# Designing a minibinder against a Bacteroidota DUF2007 protein

The target is a DUF2007 domain-containing protein from Bacteroidota, and the sequence used here may be just one domain of it.

Target sequence: MEDELKLVFTGSEIEAAFIEELLQENGIGAINRNLLSESIMAGWASGGPEDACELYVEAELAVKAEKIINDYLSSR

The binder is a 90-residue miniprotein.

Starting design: SNALFQEFLRTLRSAIPGVPEERVRYLFEDARDTAAAQPELDEEPVRRLLPILVRAAKKDVGVPPSREVPPEIMERLFQVLLADVREAMQ

Folding the sequences together gives this model.
């Protein structure tokens, strides 16, 4: 059976990359999809959409990943 | 401040030519806001976030991740971003 991916974070490009590194430090691989990069728009102004990036993990790791992410978000 | 952003842009382009200005502005402001949201009021968030920003800029222009930015350029980028984060936290 193929593994399913579950969305665990949506946010800015820099914060999503930081969280991706945080998950990797905890042994959790994530897929980072940058929606702005994939759409590529000429003349794109600063202050793009707040949910520019999505992080996905394998569904079996999602509960652990969500706990790590929620702990980070509540501590900041 | 715009002055800090312009210094950051010029410095970044000295190592990674061709990164569009509006793209650098987005990354700079994103990193500032992400760092300013951290619970600690020191330079640690900037130390962690600057390499992430530089990696994104390299990816934008097709520079391999293994191509290092010279340490003196990274130090200058660090100081400029840190200054802007401190401004935002005041």
């Amino acid at each position: 059976m193929e593994d399913e991916l579950k969305l665990v974070f949506t946010g800015s490009e820099i914060e999503a990359a930081f969280i991706e590194e945080l998950l990797q430090e905890n042994g959790i691989g994530a897929i980072n999809r940058n929606l702005l990069s994939e759409s590529i728009m000429a003349g794109w102004a600063s202050g793009g959409p707040e949910d520019a990036c999505e992080l996905y993990v394998e569904a079996e790791l999602a509960v652990k990943a969500e706990k790590i992410i929620n702990d980070y978000l509540s501590s900041r | 401040s715009n002055a800090l952003f312009q210094e950051f842009l010029r410095t970044l382009r000295s190592a990674i030519p061709g990164v569009p200005e509006e793209r650098v502005r987005y990354l700079f402001e994103d990193a500032r806001d992400t760092a300013a949201a951290q619970p600690e009021l020191d330079e640690e968030p900037v130390r962690r976030l600057l390499p992430i920003l530089v990696r994104a800029a390299k990816k934008d222009v097709g520079v391999p991740p293994s191509r290092e930015v010279p340490p003196e350029i990274m130090e200058r980028l660090f100081q400029v971003l840190l200054a802007d984060v401190r401004e935002a936290m005041q």

The site centres on a target helix that carries nonpolar I14, A17 and F18 among acidic E13, E15, E21 and E25. Target S12 sits just before this helix, with Y72 and R76 nearby at the end of the chain. The binder faces the site mainly with its helices 2 and 3.

Every structure and outcome here is computed, and nothing has been measured. Each mutant is made from the reference, the best design so far, and compared with it. Edits always name binder residues.

## Helices 2 and 3 against the target helix

What happens with I52M, in helix 3?

Result: The mutant ranks worse and is set aside. Isoleucine here nestles against target I14, A17, F18 and E21, while the methionine version yields no reliable model of the complex. Both residues are nonpolar, so the compact, branched shape of isoleucine may matter.

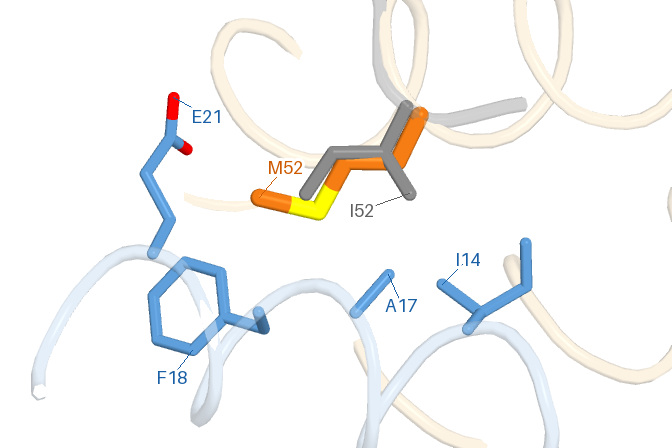
I52M beside target I14, A17, F18 and E21, with the old side chain in gray, the new one in orange and the target's residues in blue. Dashes in these pictures mark polar contacts in a single prediction; the description keeps to bonds found in a majority of the models.

How do L27N, D30Y and A31S fare together in helix 2?

Result: This mutant ranks far worse, and its placement on the target is uncertain. In the reference, L27 grazes target E13 and I14, and A31 rests on I14. D30 lies against I14 too, hydrogen bonding to target S12 and the backbone of E13 and I14. Aspartate suits the start of a helix, where backbone NH groups lack partners. Tyrosine probably cannot take over that job, though three simultaneous edits leave the cause open.

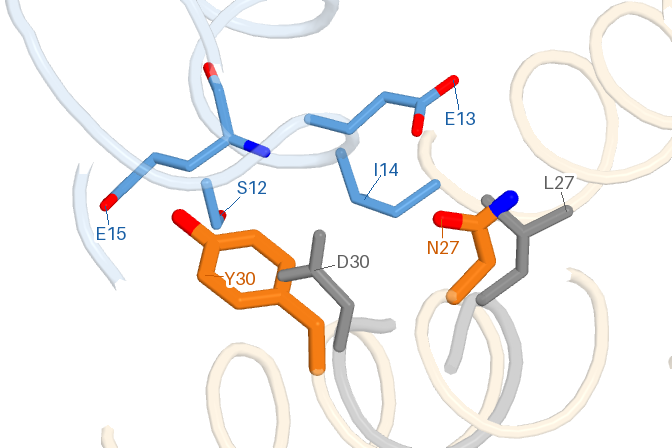
D30Y and L27N, overlaid on the earlier design's pose, near target S12, E13, I14 and E15.

What about E22K and D30A in helix 2, with I52A in helix 3?

Result: The ranking is again far worse, with no dependable pose. Binder E22 only brushes target W44. The two alanines remove D30's hydrogen-bonding group and most of I52's nonpolar surface, which seem likelier causes, but their effects cannot be separated.

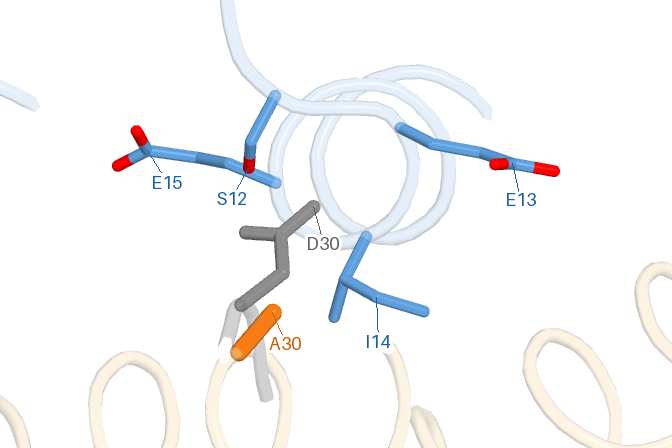
D30A near target S12, E13, I14 and E15.

What does R55K do in helix 3?

Result: It ranks about the same, so arginine stays. R55 forms a salt bridge with target E21, whereas the shorter lysine finds no lasting partner. Elsewhere, binder Y26 gains a hydrogen bond to the backbone of target P49. The bridge appears dispensable, or its loss may be offset.

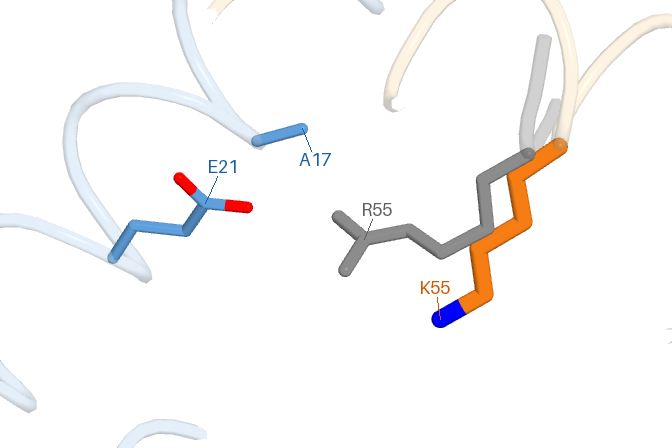
R55K with target A17 and E21.

## The loops and the rim

How does P17H, in the loop before helix 2, compare?

Result: The mutant ranks better and becomes the reference. Neither proline nor histidine keeps up any contact with the target, so the contacts do not explain the gain. An effect on the binder's own loop is possible.

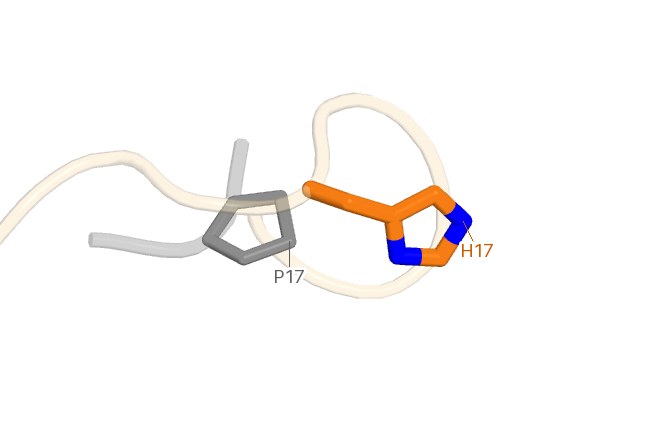
P17H, with no target residue close enough to be drawn.

And P39K, in the loop between helices 2 and 3?

Result: This edit ranks better and is carried forward alongside P17H. Proline leans on target S75 and R76, while lysine only skims R76 in this model. Added contact is therefore not the reason. A freer backbone, or more positive charge near an acidic target, might help.

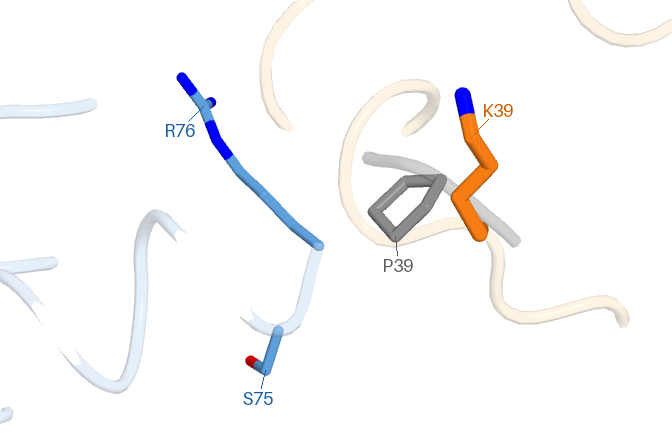
P39K beside target S75 and R76.

What follows from A56H in helix 3?

Result: The ranking is essentially unchanged, and alanine is kept. A56 hardly reaches target E13, but histidine lies against it and makes a hydrogen bond. Binder Y26 also gains a hydrogen bond to E13's backbone. Polar bonds at the rim compete with water, which may be why these add so little.

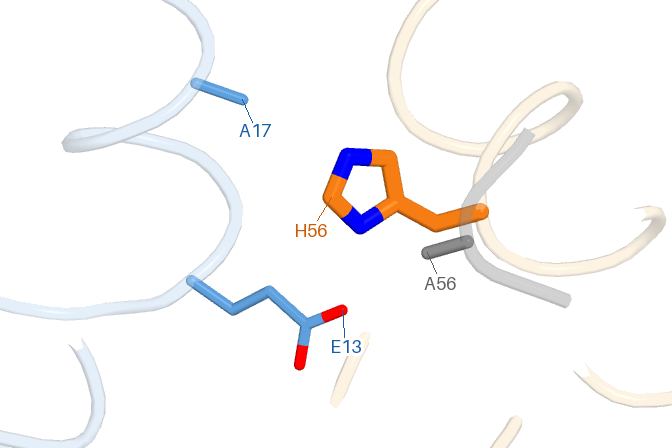
A56H with target E13 and A17.

How does E22R in helix 2 turn out?

Result: It is about level with the reference and is not adopted. Glutamate has no persistent target contact in the current model, while arginine reaches the backbone of target S46. That peripheral hydrogen bond brings no evident advantage.

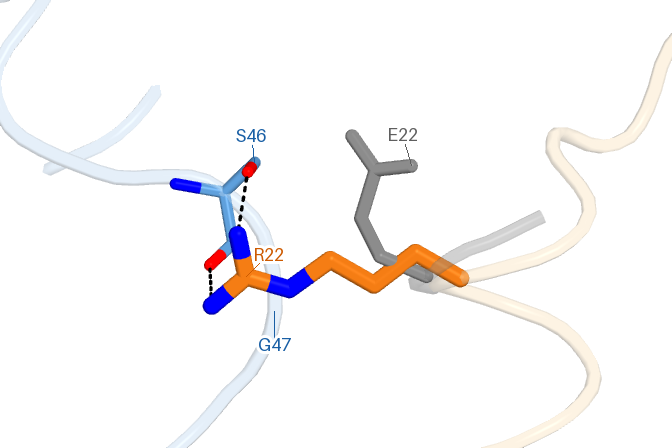
E22R near target S46 and G47.

## Around target I14 and F18

What comes of T34V in helix 2, with L49Q and I52T in helix 3?

Result: The combination ranks far worse. Valine preserves T34's contact with target E15. Glutamine at 49 keeps target I14 but loses F18, and threonine at 52 keeps I14 and A17 but loses F18 and E21. Three other links disappear: binder A37 to target R76, binder Q38 to target Y72, and binder R48 to target E25. Trading two nonpolar neighbours of F18 for polar ones is a plausible cause, though no edit is isolated.

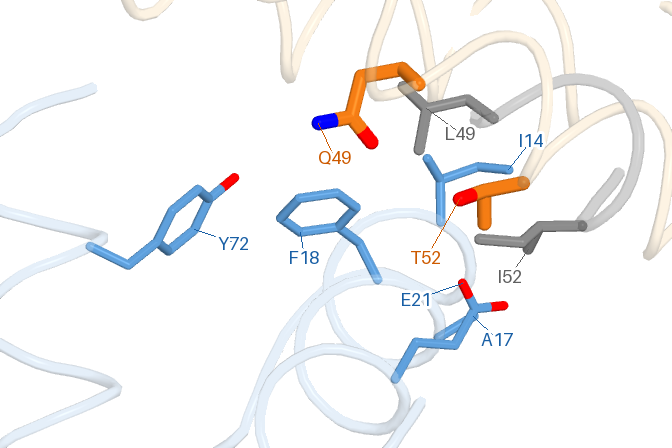
I52T and L49Q among target I14, A17, F18, E21 and Y72.

How do R23Q and D30N in helix 2 combine with L49Y?

Result: They rank far worse, and the binder shifts on the target. Glutamine gives up R23's salt bridge to target E13. Asparagine at 30 still touches target I14 and bonds to its backbone, but loses the bonds to S12 and E13. Tyrosine retains L49's contacts with target I14 and F18 and adds hydrogen bonds to E15 and Y72.

The same three links vanish as in the previous mutant, while binder Q38 now meets target R76 and binder R48 meets target Y72. The new contacts apparently cannot make up for the disrupted ones.

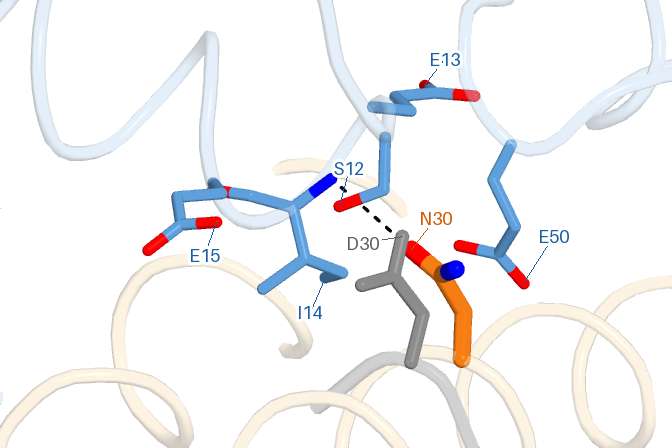
D30N with target S12, E13, I14, E15 and E50.

What is the effect of A31Y alone?

Result: It ranks far worse, and no trustworthy pose emerges. Alanine's methyl group on helix 2 sits directly against target I14. A tyrosine ring probably has no room there and keeps the helices apart.

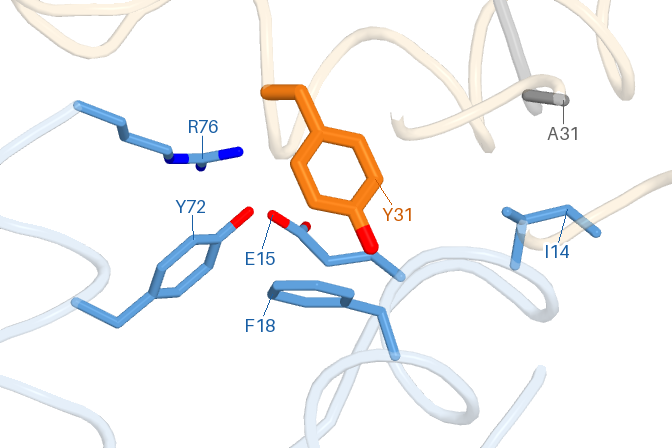
A31Y, overlaid on the earlier design's pose, near target I14, E15, F18, Y72 and R76.

What if the edit is I52H?

Result: A far worse ranking follows. Histidine still touches target A17, F18 and E21, and even hydrogen bonds to E21, but it loses isoleucine's contact with I14. A flat, polar ring seems a poor fit for this nonpolar patch. Together with I52M, this suggests that both shape and hydrophobicity count here.

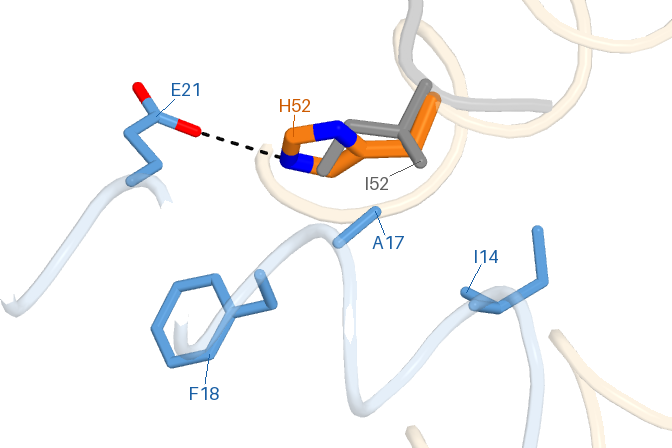
I52H against target I14, A17, F18 and E21.

Where do R23K, D30V and A31L leave helix 2?

Result: The mutant ranks far worse and cannot be placed with confidence. Lysine keeps the charge that R23 offers target E13, but has less reach. Valine cannot make D30's hydrogen bonds, and leucine may crowd target I14 where A31 fits. Any of these could contribute.

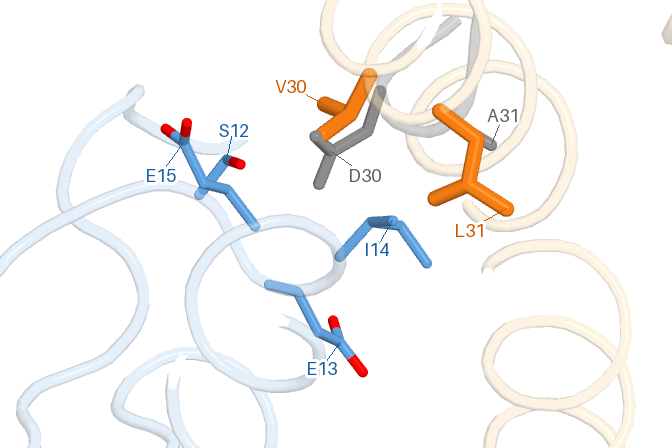
D30V and A31L, overlaid on the earlier design's pose, near target S12, E13, I14 and E15.

## The two ends of the site

How does A56K compare in helix 3?

Result: The ranking barely moves, so A56 remains. Lysine turns a glancing contact with target E13 into close packing and a salt bridge, while binder I52 loses touch with target I14. As with histidine, reaching E13 from this position yields no net gain.

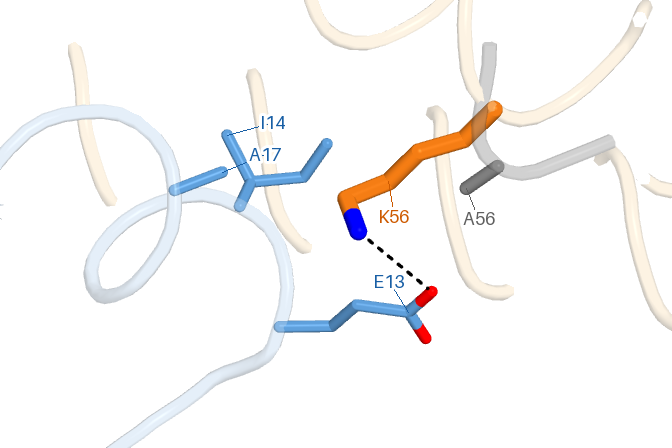
A56K with target E13, I14 and A17.

What about A37Y and Q38Y, where helix 2 runs into the loop, together with L49I?

Result: These edits rank far worse. Tyrosine at 37 rests on target R76, as alanine does. Tyrosine at 38 touches target F18 and Y72 but lacks glutamine's hydrogen bond to Y72. Isoleucine at 49 loses target F18 and scarcely reaches I14. The added rings may not compensate for looser central packing, but the individual effects are unknown.

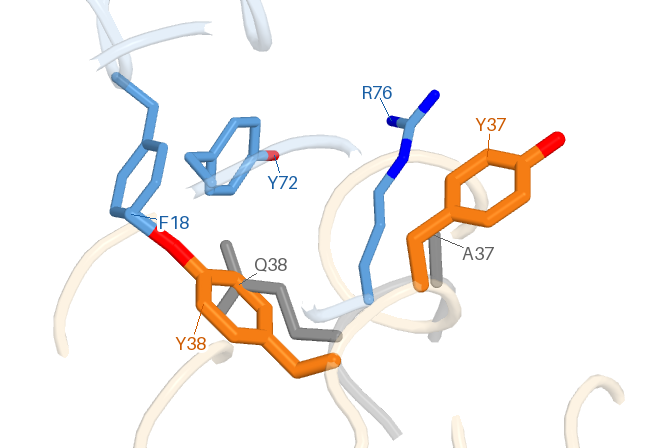
Q38Y and A37Y near target F18, Y72 and R76.

What does D30E do in helix 2?

Result: It ranks far worse. Glutamate keeps the charge, the hydrogen bond to target S12 and the contact with I14, and also leans on S12. However, both backbone bonds to target E13 and I14 are gone. Binder A31 and L49 also lose target I14, and binder Q38 loses its bond to target Y72. One extra methylene seems enough to misplace the carboxylate and loosen the surrounding fit.

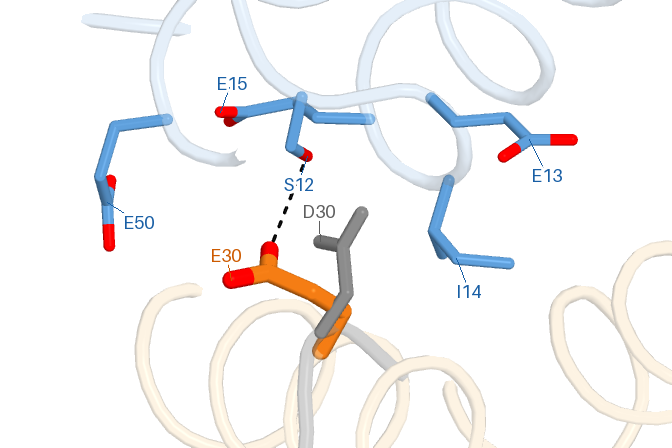
D30E with target S12, E13, I14, E15 and E50.

## The start of helix 3

How do E44R and P45F in helix 3 fare with V80I in helix 4?

Result: The mutant ranks better, and all three edits enter the reference. Proline at 45 has no regular target contact, whereas phenylalanine settles against target F18 and Y72. Positions 44 and 80 have no stable target contact before or after. Binder Q38 exchanges its hydrogen bond to target Y72 for packing against R76. The new aromatic contact is an appealing explanation, but the gain belongs to the three edits together.

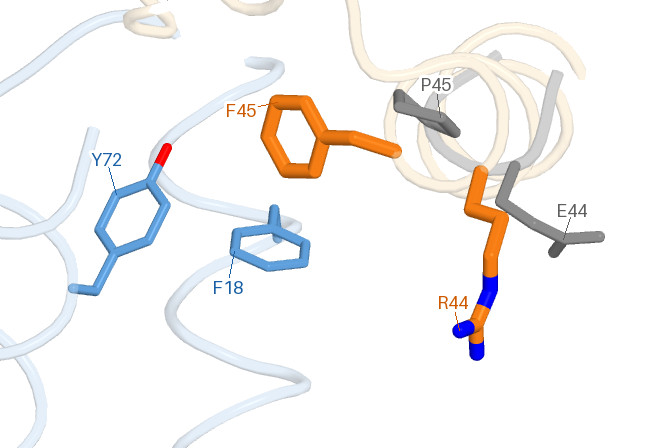
P45F and E44R near target F18 and Y72.

What changes with F45M?

Result: The two designs rank about equally, and phenylalanine stays. Methionine covers the same target residues, F18 and Y72, while binder Y26 loses contact with target L36. A sizeable nonpolar side chain appears sufficient here, with or without a ring.

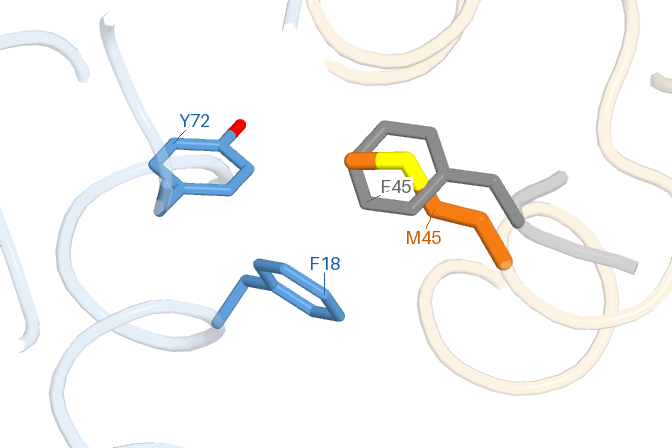
F45M beside target F18 and Y72.

## The whole interface

The best design overall carries P17H, P39K, E44R, P45F and V80I. It ranks far better than the starting design, and its interface is predicted with confidence.

Final design: SNALFQEFLRTLRSAIHGVPEERVRYLFEDARDTAAAQKELDERFVRRLLPILVRAAKKDVGVPPSREVPPEIMERLFQILLADVREAMQ

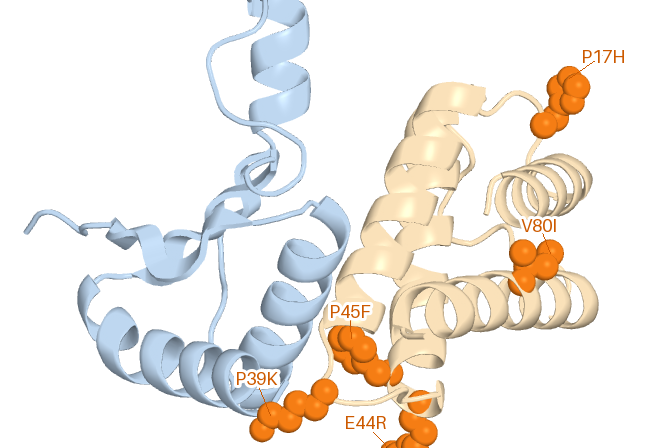
The final complex, with the target in pale blue, the binder in pale orange and the side chains that differ from the start as orange spheres.

The predictions favor a binder that holds the start of the target helix and covers its nonpolar face. Binder position 30 calls for aspartate, bonding to target S12 and the backbone of E13 and I14, with a small alanine at 31 against I14. Isoleucine at 52 and leucine at 49 cover target I14 and F18, although the case for leucine rests on combined edits. Phenylalanine or methionine at 45 extends that cover to target Y72.

Around this core, binder R23 pairs with target E13, R48 with E21 and E25, and R55 with E21, though lysine is tolerated at 55. Binder Y26 rests on target E13, L36 and P49, binder T34 on target E15, and binder Q38 and K39 on target R76. Histidine at 17 and lysine at 39 are preferred to proline, for reasons the contacts leave unexplained.

The changes to avoid are lengthening or replacing D30, adding bulk at 31, and making position 52 polar or changing its shape. Extra polar contacts from positions 22 and 56 bring no predicted benefit.